Antibody variants against an Enterococcus integron-associated effector binding protein

The target is an integron-associated effector binding protein domain-containing protein from Enterococcus, possibly a single domain of it: MSFNIEHLDNEVITGKQYKFAIPKTPEDFAEVNNQKLEILPTEKKSIRAIIINDPDESNGTYKYFVEDSEGNRTFTLQTGDYAVFTGPWETLADIDNFIGASYGELYQSPEYEIGGTNNIQLLDFENKKIILKLPAVSK

The starting binder is an antibody Fv with these heavy and light variable domains: VH: EVQLVQSGAEVKKPGESLKISCKGSGYTFTEYEIGWVRQMPGKGLEWMGIILPDVGHTRYSPSFQGQVTISADKSITTAYLQWSSLKASDTAMYYCARYDEDRGLDYWGQGTLVTVSS VL: DIVMTQTPLSSPVTLGQPASISCRSSQSLQENDGTNLLSWLQQRPGQPPRLLIYDASTRFSGVPDRFSGSGAGTDFTLKISRVEAEDVGVYYCMQYLRVPLTFGGGTKVEIK

Computed backbone of the complex, before any changes:
């Protein structure tokens, strides 16, 4: 698996924000994915979602921000370089595996290192594709 | 002690411009959005729009889009509601309120009465 | 837009007696963690609104325990267990699940 580097500018987006337990076991991942199926707007062609890891959270959770023009929250995407990974998916479990593999590729890169804890997910429900953008900085 | 202090009452003529203010104190101004709410005489509450002062990002109710301008100056912890050309139908009480994602509109200003006489 | 419908429009109440106000939303206000993004506001005569209840049932700081909120999803109730003279005013429900934020039409509570 290979990736390209994309520079993103600062962007304010609106959406809905959800809190999920950080999964540790395969059963935990399945439970979080069942909860995500209840909230994802799969009737749309595609969405943008953000995984937000707040360093001040001490209770083993992360935030899942789903872009929605009628959402009650805002989030500011940080300016910087991102490693961009593209792949197919059929289930949310496939997406979990793809994310893990993508972090692994970035970790092994001789040129780049992981530049932050948030990630950007472009989910295409029509074509069953994901574009994953991970913060990256030059070594 | 969160406080929102609004500018004083205004009496204007149709066609005049107006900018009213809402000064926040007792909290980190850039961490919360500020909303504006209209109350026409003897009527209920209408949400007009909201601003995130840190970056100036605004969202308007469809009913107010293009009718008013919401802005903020974070250096003086102040939000604004502005008309380029007032109409008699703009006569109302206008409130600012702090938006909290868990509580909704949790702290309210005292209101600014705007009277536009034809 | 989420439509908020309040009943009754007016609630004249004998001092010391209970009052009950209903609010219905056109869509569920409940999130995946069980919270309901519904608040109740009080507007006394000549005063700005103030927050009473958020998350359908949680009292805001400084709000007397005679005020209680209940309900979930689309149906919500505000109760005042023993109405006092200072409780005269108009009460509004408000949803904050989606933009635009929307209010109920209001319920006037008055002493008869």
């Amino acid at each position: 698996m290979s990736f390209n580097i994309e520079h993103l500018d600062n962007e304010v987006i609106t959406g809905k924000q959800y809190k999920f337990a950080i999964p540790k076991t395969p059963e935990d991942f399945a439970e979080v994915n069942n909860q995500k199926l209840e909230i994802l707007p799969t009737e749309k062609k595609s969405i943008r979602a953000i995984i937000i890891n707040d360093p001040d959270e001490s209770n083993g959770t992360y935030k899942y921000f789903v872009e929605d023009s009628e959402g009650n929250r805002t989030f500011t995407l940080q300016t910087g370089d991102y490693a961009v990974f593209t792949g197919p998916w059929e289930t949310l479990a496939d997406i979990d595996n793809f994310i893990g593999a993508s972090y692994g590729e970035l970790y092994q890169s001789p040129e780049y290192e992981i530049g932050g804890t948030n990630n950007i997910q472009l989910l295409d429900f029509e074509n069953k594709k994901i574009i994953l953008k991970l913060p990256a900085v030059s070594k | 002690e969160v406080q929102l202090v609004q500018s004083g009452a205004e009496v204007k003529k149709p066609g005049e411009s107006l900018k009213i203010s809402c000064k926040g104190s007792g909290y980190t101004f850039t961490e919360y959005e500020i909303g504006w709410v209209r109350q026409m005489p003897g009527k209920g509450l209408e949400w007009m729009g909201i601003i995130l002062p840190d970056v100036g990002h605004t969202r308007y109710s469809p009913s107010f889009q293009g009718q008013v301008t919401i802005s903020a100056d974070k250096s003086i912890t102040t939000a604004y509601l502005q008309w380029s050309s007032l109409k008699a139908s703009d006569t109302a009480m206008y409130y600012c309120a702090r938006y909290d994602e868990d509580r909704g509109l949790d702290y309210w200003g005292q209101g600014t009465l705007v009277t536009v006489s034809s | 837009d989420i439509v908020m419908t309040q009943t009754p429009l007016s609630s004249p109440v004998t001092l010391g007696q209970p009052a009950s106000i209903s609010c219905r939303s056109s869509q569920s206000l409940q999130e995946n963690d069980g919270t309901n993004l519904l608040s109740w506001l009080q507007q006394r005569p000549g005063q700005p609104p103030r927050l009473l209840i958020y998350d359908a049932s949680t009292r805001f700081s400084g709000v007397p325990d005679r005020f209680s909120g209940s309900g979930a999803g689309t149906d919500f109730t505000l109760k005042i267990s023993r109405v006092e003279a200072e409780d005269v005013g108009v009460y509004y429900c408000m949803q904050y699940l989606r933009v635009p934020l929307t209010f109920g039409g209001g319920t006037k509570v008055e002493i008869k």

The site lies mainly on the target's strand residues V12, T14, K16, Y18, R73 and T74 and on the loop from D68 to N72, with a helical stretch nearby. In the starting design, CDR-H2 rests against V12 and T14, and acidic residues of CDR-H3 pair with R73. CDR-L3 follows the loop, while CDR-L1 meets Y18.

Binder residues are marked heavy or light, and residues with no chain name belong to the target. Numbering runs sequentially along each chain and follows no antibody scheme. All structures and binding outcomes here come from computational prediction, and none has been measured.

1. Light R98→H, in CDR-L3, is predicted to be tolerated, with binding about level with the starting design. The arginine forms salt bridges with D68 and E70 on the target loop and lies against E70. Histidine gives these up and instead touches K16 and hydrogen-bonds to it. The new interaction may make up for the lost charge pairing. The starting design remains the parent sequence, meaning the best design so far, on which the next variant is built.

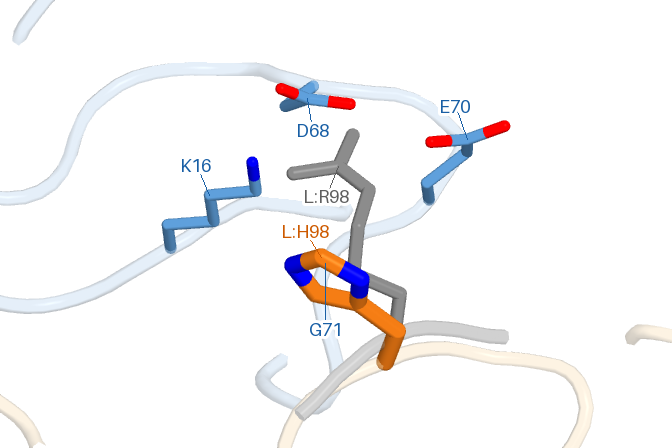
Light R98→H is shown with the old side chain in gray, the new one in orange, and target residues K16, D68, E70 and G71 in blue. Only one of the repeated predictions is pictured each time, with dashes for its possible hydrogen bonds; the description keeps to bonds found in a majority of the models.

2. With light V99→M, in CDR-L3, the variant is predicted to bind better. Both residues make a backbone-to-backbone hydrogen bond with target E70 and rest against that residue, but methionine also reaches N72. Its longer, flexible side chain probably fits along the loop more fully than the short, branched valine. The change enters the parent sequence.

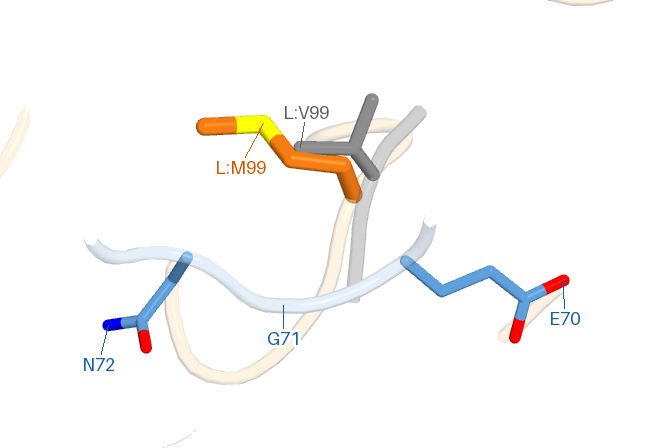
Light V99→M is shown beside target E70, G71 and N72.

3. Computed binding goes up with light N32→Y, in CDR-L1. Asparagine contacts target Y18 and hydrogen-bonds to the backbone of K19. Tyrosine loses that bond, keeps Y18 and extends to Q35, E38 and I39 on the helical surface. Next door, light E31 switches its salt bridge from R73 to K16. The gain could reflect a less polar side chain against Y18, the wider contact or the new charge pairing, and this variant does not separate them. The tyrosine is carried forward.

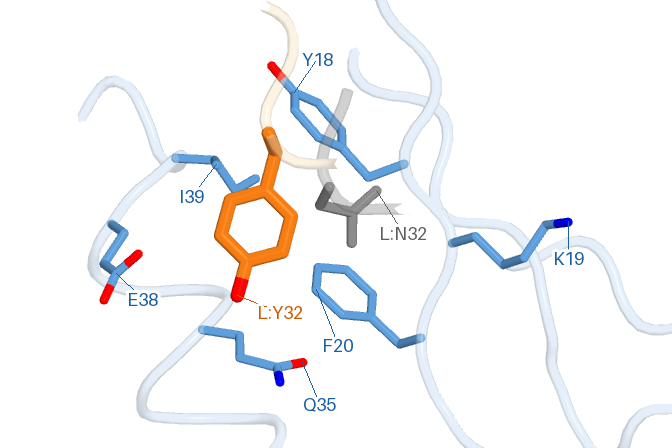
Light N32→Y is shown among target Y18, K19, F20, Q35, E38 and I39.

4. Heavy R59→Y, in CDR-H2, is predicted to be severely damaging. In the parent sequence, arginine lies across target T14 and hydrogen-bonds to the backbone of G71, linking strand and loop. The variant cannot be placed reliably on the target, so its contacts are unknown. A rigid aromatic ring may be unable to reproduce the reach and hydrogen bonding of arginine. The change is dropped.

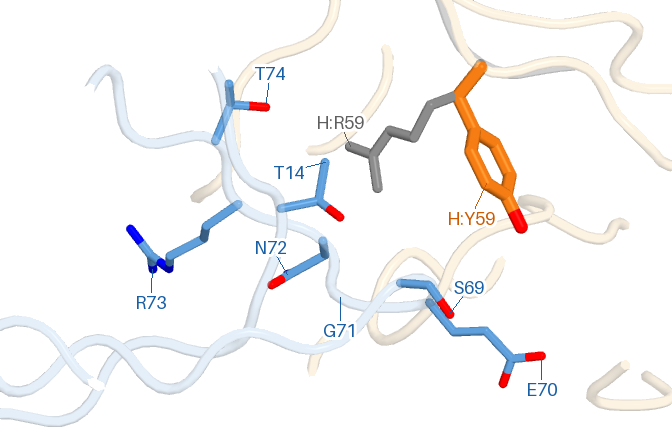
Heavy R59→Y is shown with the variant laid onto the parent sequence's pose, near target T14 and S69 through T74.

5. Predicted affinity is higher for heavy H57→F / light L97→H, in CDR-H2 and CDR-L3. At heavy 57, histidine contacts target V12, whereas phenylalanine covers both V12 and T14, whose methyl groups suit a nonpolar ring. At light 97, the backbone hydrogen bond to K16 persists, and histidine adds a side-chain hydrogen bond to the same lysine. Either change could contribute, and this comparison cannot divide the credit. Both join the parent sequence.

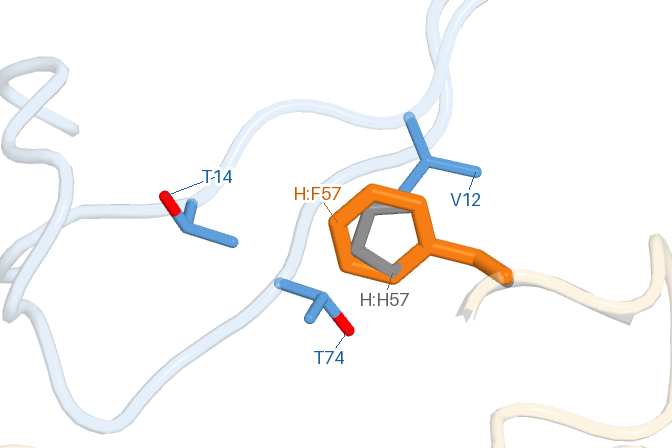
Heavy H57→F is shown with target V12, T14 and T74.

6. Heavy D102→G, in CDR-H3, is predicted to be harmless but brings no gain. Aspartate forms a salt bridge with target R73, while glycine makes no lasting contact with the target. Heavy E101 also pairs with R73 in the parent sequence, which may be why the neighbouring acid is dispensable. The parent sequence keeps its aspartate.

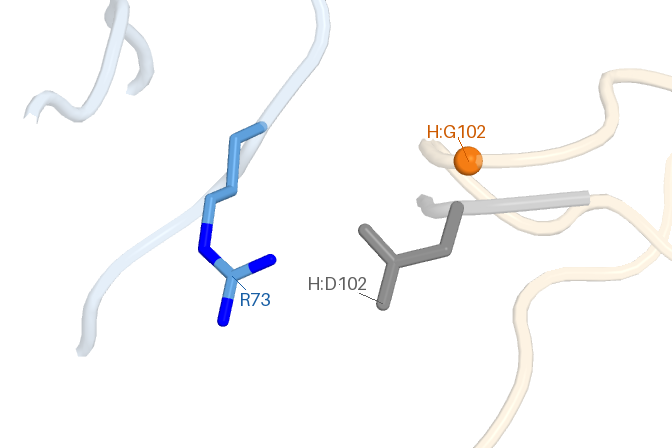
Heavy D102→G is shown next to target R73.

7. The variant heavy V55→K / light M99→K is predicted to bind far worse. In the parent sequence, heavy V55 in CDR-H2 only grazes target N10 and V12, and light M99 holds its backbone hydrogen bond to E70. No dependable model of the complex emerges with the lysines. Each puts a charge in place of a nonpolar side chain, and shielding that charge from water could be costly, but the loss cannot be assigned to either position. Neither change is kept.

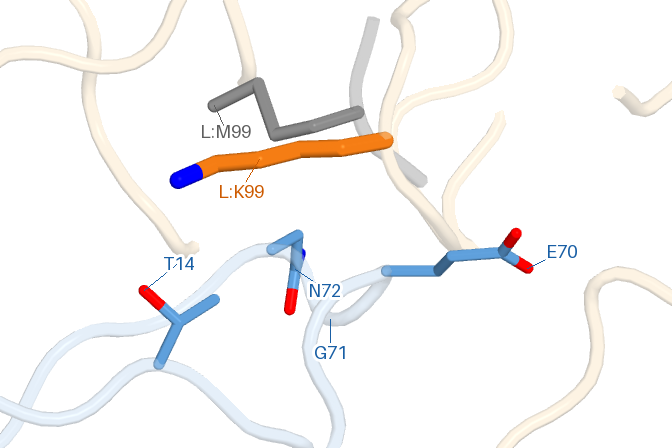
Light M99→K is shown with target T14, E70, G71 and N72.

8. Computed binding is essentially unchanged by heavy E101→D, in CDR-H3. Glutamate lies against target R73, forms a salt bridge with it and hydrogen-bonds to the backbone of T74. The shorter aspartate preserves the interactions with R73 but loses the bond to T74. This suggests that the backbone bond adds little and that either acid serves here. The parent sequence stays as it is.

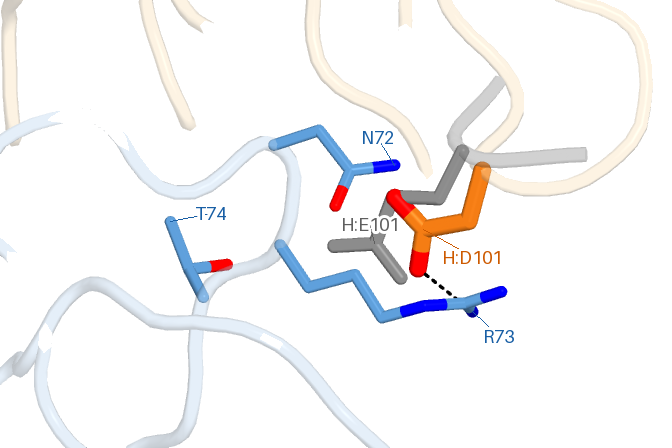
Heavy E101→D is shown beside target N72, R73 and T74.

9. Light H97→L, which restores the starting residue, is predicted to be harmful. Histidine hydrogen-bonds to target K16 through both backbone and side chain. Leucine here does neither and only brushes N72, while light R98 ends up close to the like charge of K16. Because heavy F57 is still present, this variant isolates a contribution from the histidine, probably as a polar partner for the lysine. It does not show whether the phenylalanine helps too. Light H97 is retained.

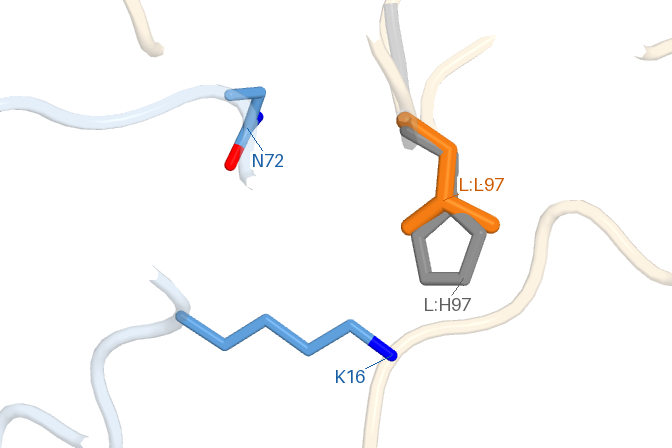
Light H97→L is shown with target K16 and N72.

10. Light Y32→A is predicted to be tolerated, leaving binding about where it was. Alanine keeps the contact with target Y18 but loses those that tyrosine makes with Q35, E38 and I39. The ring's reach to the helical surface therefore seems to count for little. Its earlier advantage may owe more to removing asparagine's polar amide from beside Y18. Tyrosine stays in the parent sequence.

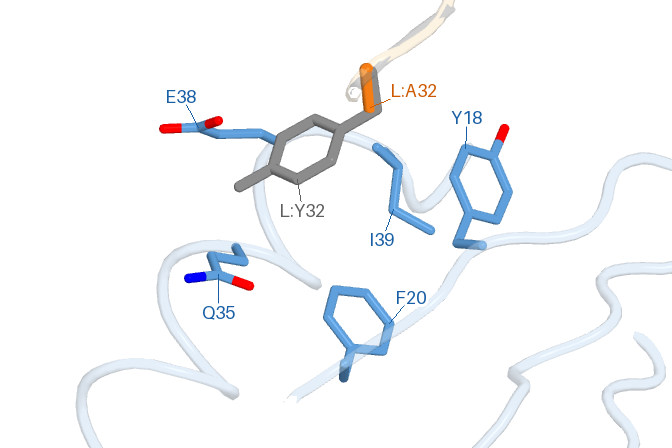
Light Y32→A is shown among target Y18, F20, Q35, E38 and I39.

11. When light R98→H is made in the current parent sequence, predicted affinity is lower. The salt bridge from arginine to target D68 disappears, and histidine merely rests against E70. Light H97 also loses its side-chain hydrogen bond to K16, and light Y32 loses contact with E38. In variant 1 the same change is neutral and the new histidine bonds to K16. Here it gains no such bond and appears to disturb its neighbour's, so the effect seems to depend on the surrounding residues. Arginine is kept.

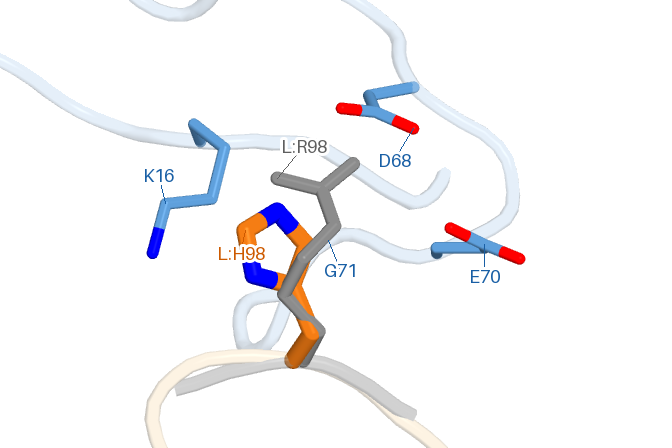
Light R98→H is shown near target K16, D68, E70 and G71.

12. Heavy E33→Q / light Y32→L is predicted to be advantageous. Heavy 33, in CDR-H1, has only a glancing contact with target T74 before and after, so the main difference there is the removal of a negative charge. At light 32, leucine keeps Y18 and I39 and exchanges the polar Q35 and E38 for F20, giving it a more hydrophobic set of partners. Heavy R59 also gains a hydrogen bond to the backbone of S69. Better nonpolar packing and the lost charge are both possible causes, since neither change is tested alone. Both are carried forward.

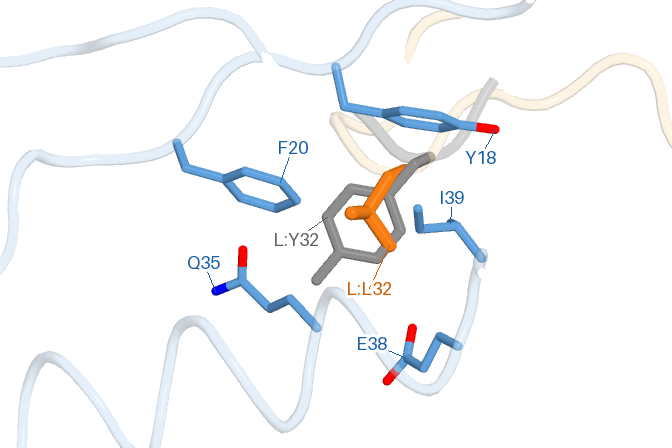
Light Y32→L is shown with target Y18, F20, Q35, E38 and I39.

13. Computed binding goes down with light L37→S, in CDR-L1. Leucine makes only faint contact with target K16 and N72, and serine only with N72, while light H97 gains a backbone hydrogen bond to N72. These contacts do not explain the loss. Leucine may support the neighbouring binder loops in a way that a small polar residue cannot. The change is not adopted.

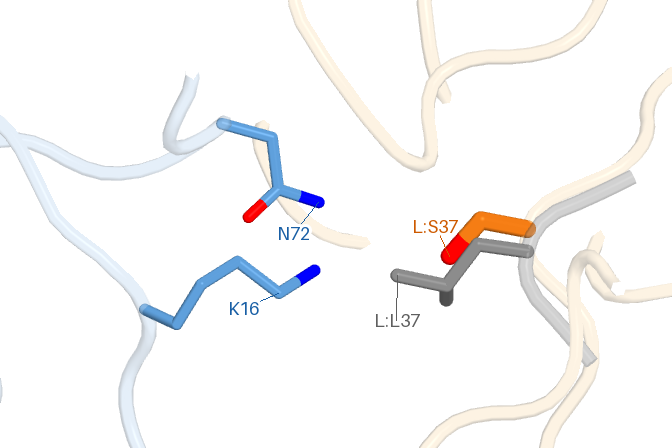
Light L37→S is shown beside target K16 and N72.

14. The variant carrying light R98→D is predicted to bind worse. Arginine pairs with target D68 and lies along E70. Aspartate instead forms a salt bridge with K16 and sits near the like charge of E70, and light E31 loses its own bridge to K16. The reversed charge thus appears to compete for a lysine that is already paired, while being repelled by the acidic loop. The parent sequence is unchanged.

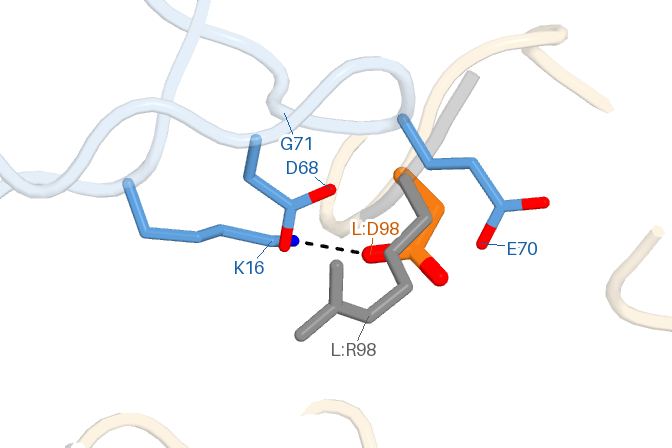
Light R98→D is shown with target K16, D68, E70 and G71.

The best design overall is variant 12, which differs from the start by heavy E33→Q / heavy H57→F / light N32→L / light L97→H / light V99→M. It is predicted to bind far better than the starting design, and its interface is modelled with confidence.

Its sequence is: VH: EVQLVQSGAEVKKPGESLKISCKGSGYTFTEYQIGWVRQMPGKGLEWMGIILPDVGFTRYSPSFQGQVTISADKSITTAYLQWSSLKASDTAMYYCARYDEDRGLDYWGQGTLVTVSS VL: DIVMTQTPLSSPVTLGQPASISCRSSQSLQELDGTNLLSWLQQRPGQPPRLLIYDASTRFSGVPDRFSGSGAGTDFTLKISRVEAEDVGVYYCMQYHRMPLTFGGGTKVEIK

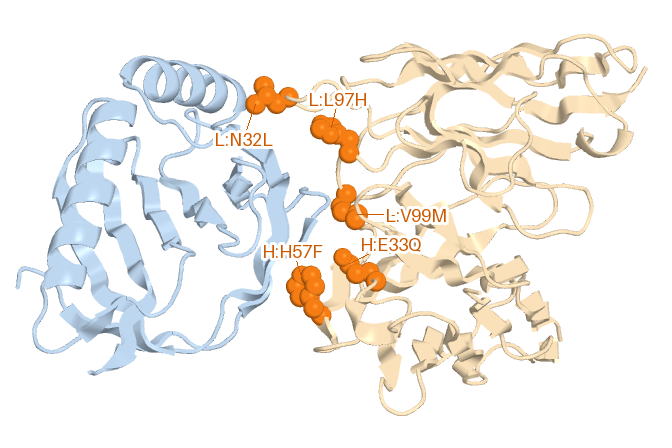
The whole final complex is shown with the target in pale blue, the binder in pale orange and the side chains that differ from the start as orange spheres.

The predictions favor a binder that matches the charges around target K16 and the D68 to N72 loop. Arginine at light 98 pairs with D68, histidine at light 97 hydrogen-bonds to K16, and light E31 supplies that lysine's counter-charge. Backbone hydrogen bonds from light Y96 to N72 and from light 99 to E70 hold CDR-L3 along the loop, with methionine preferred to valine at light 99.

On the heavy chain, they favor arginine at heavy 59, lying over T14 and bonding to the backbone of S69 and G71, while heavy Y99 bonds to the backbone of N72. Target R73 is met by an acid in CDR-H3, with some latitude: heavy E101 can be shortened or, separately, heavy D102 replaced by glycine.

Nonpolar side chains appear to suit the flanks of the site. The best design has leucine at light 32 against Y18, F20 and I39, and phenylalanine at heavy 57 against V12 and T14. Like glutamine at heavy 33, however, each is supported only as part of a paired change. Bulk alone seems unimportant at light 32, where alanine matches tyrosine.

The predictions argue against tyrosine at heavy 59 and against lysines placed together at heavy 55 and light 99, which cause the largest losses. They also disfavor leucine at light 97, aspartate at light 98, histidine at light 98 in the later background containing light H97, and serine in place of light L37, despite how little that leucine touches the target.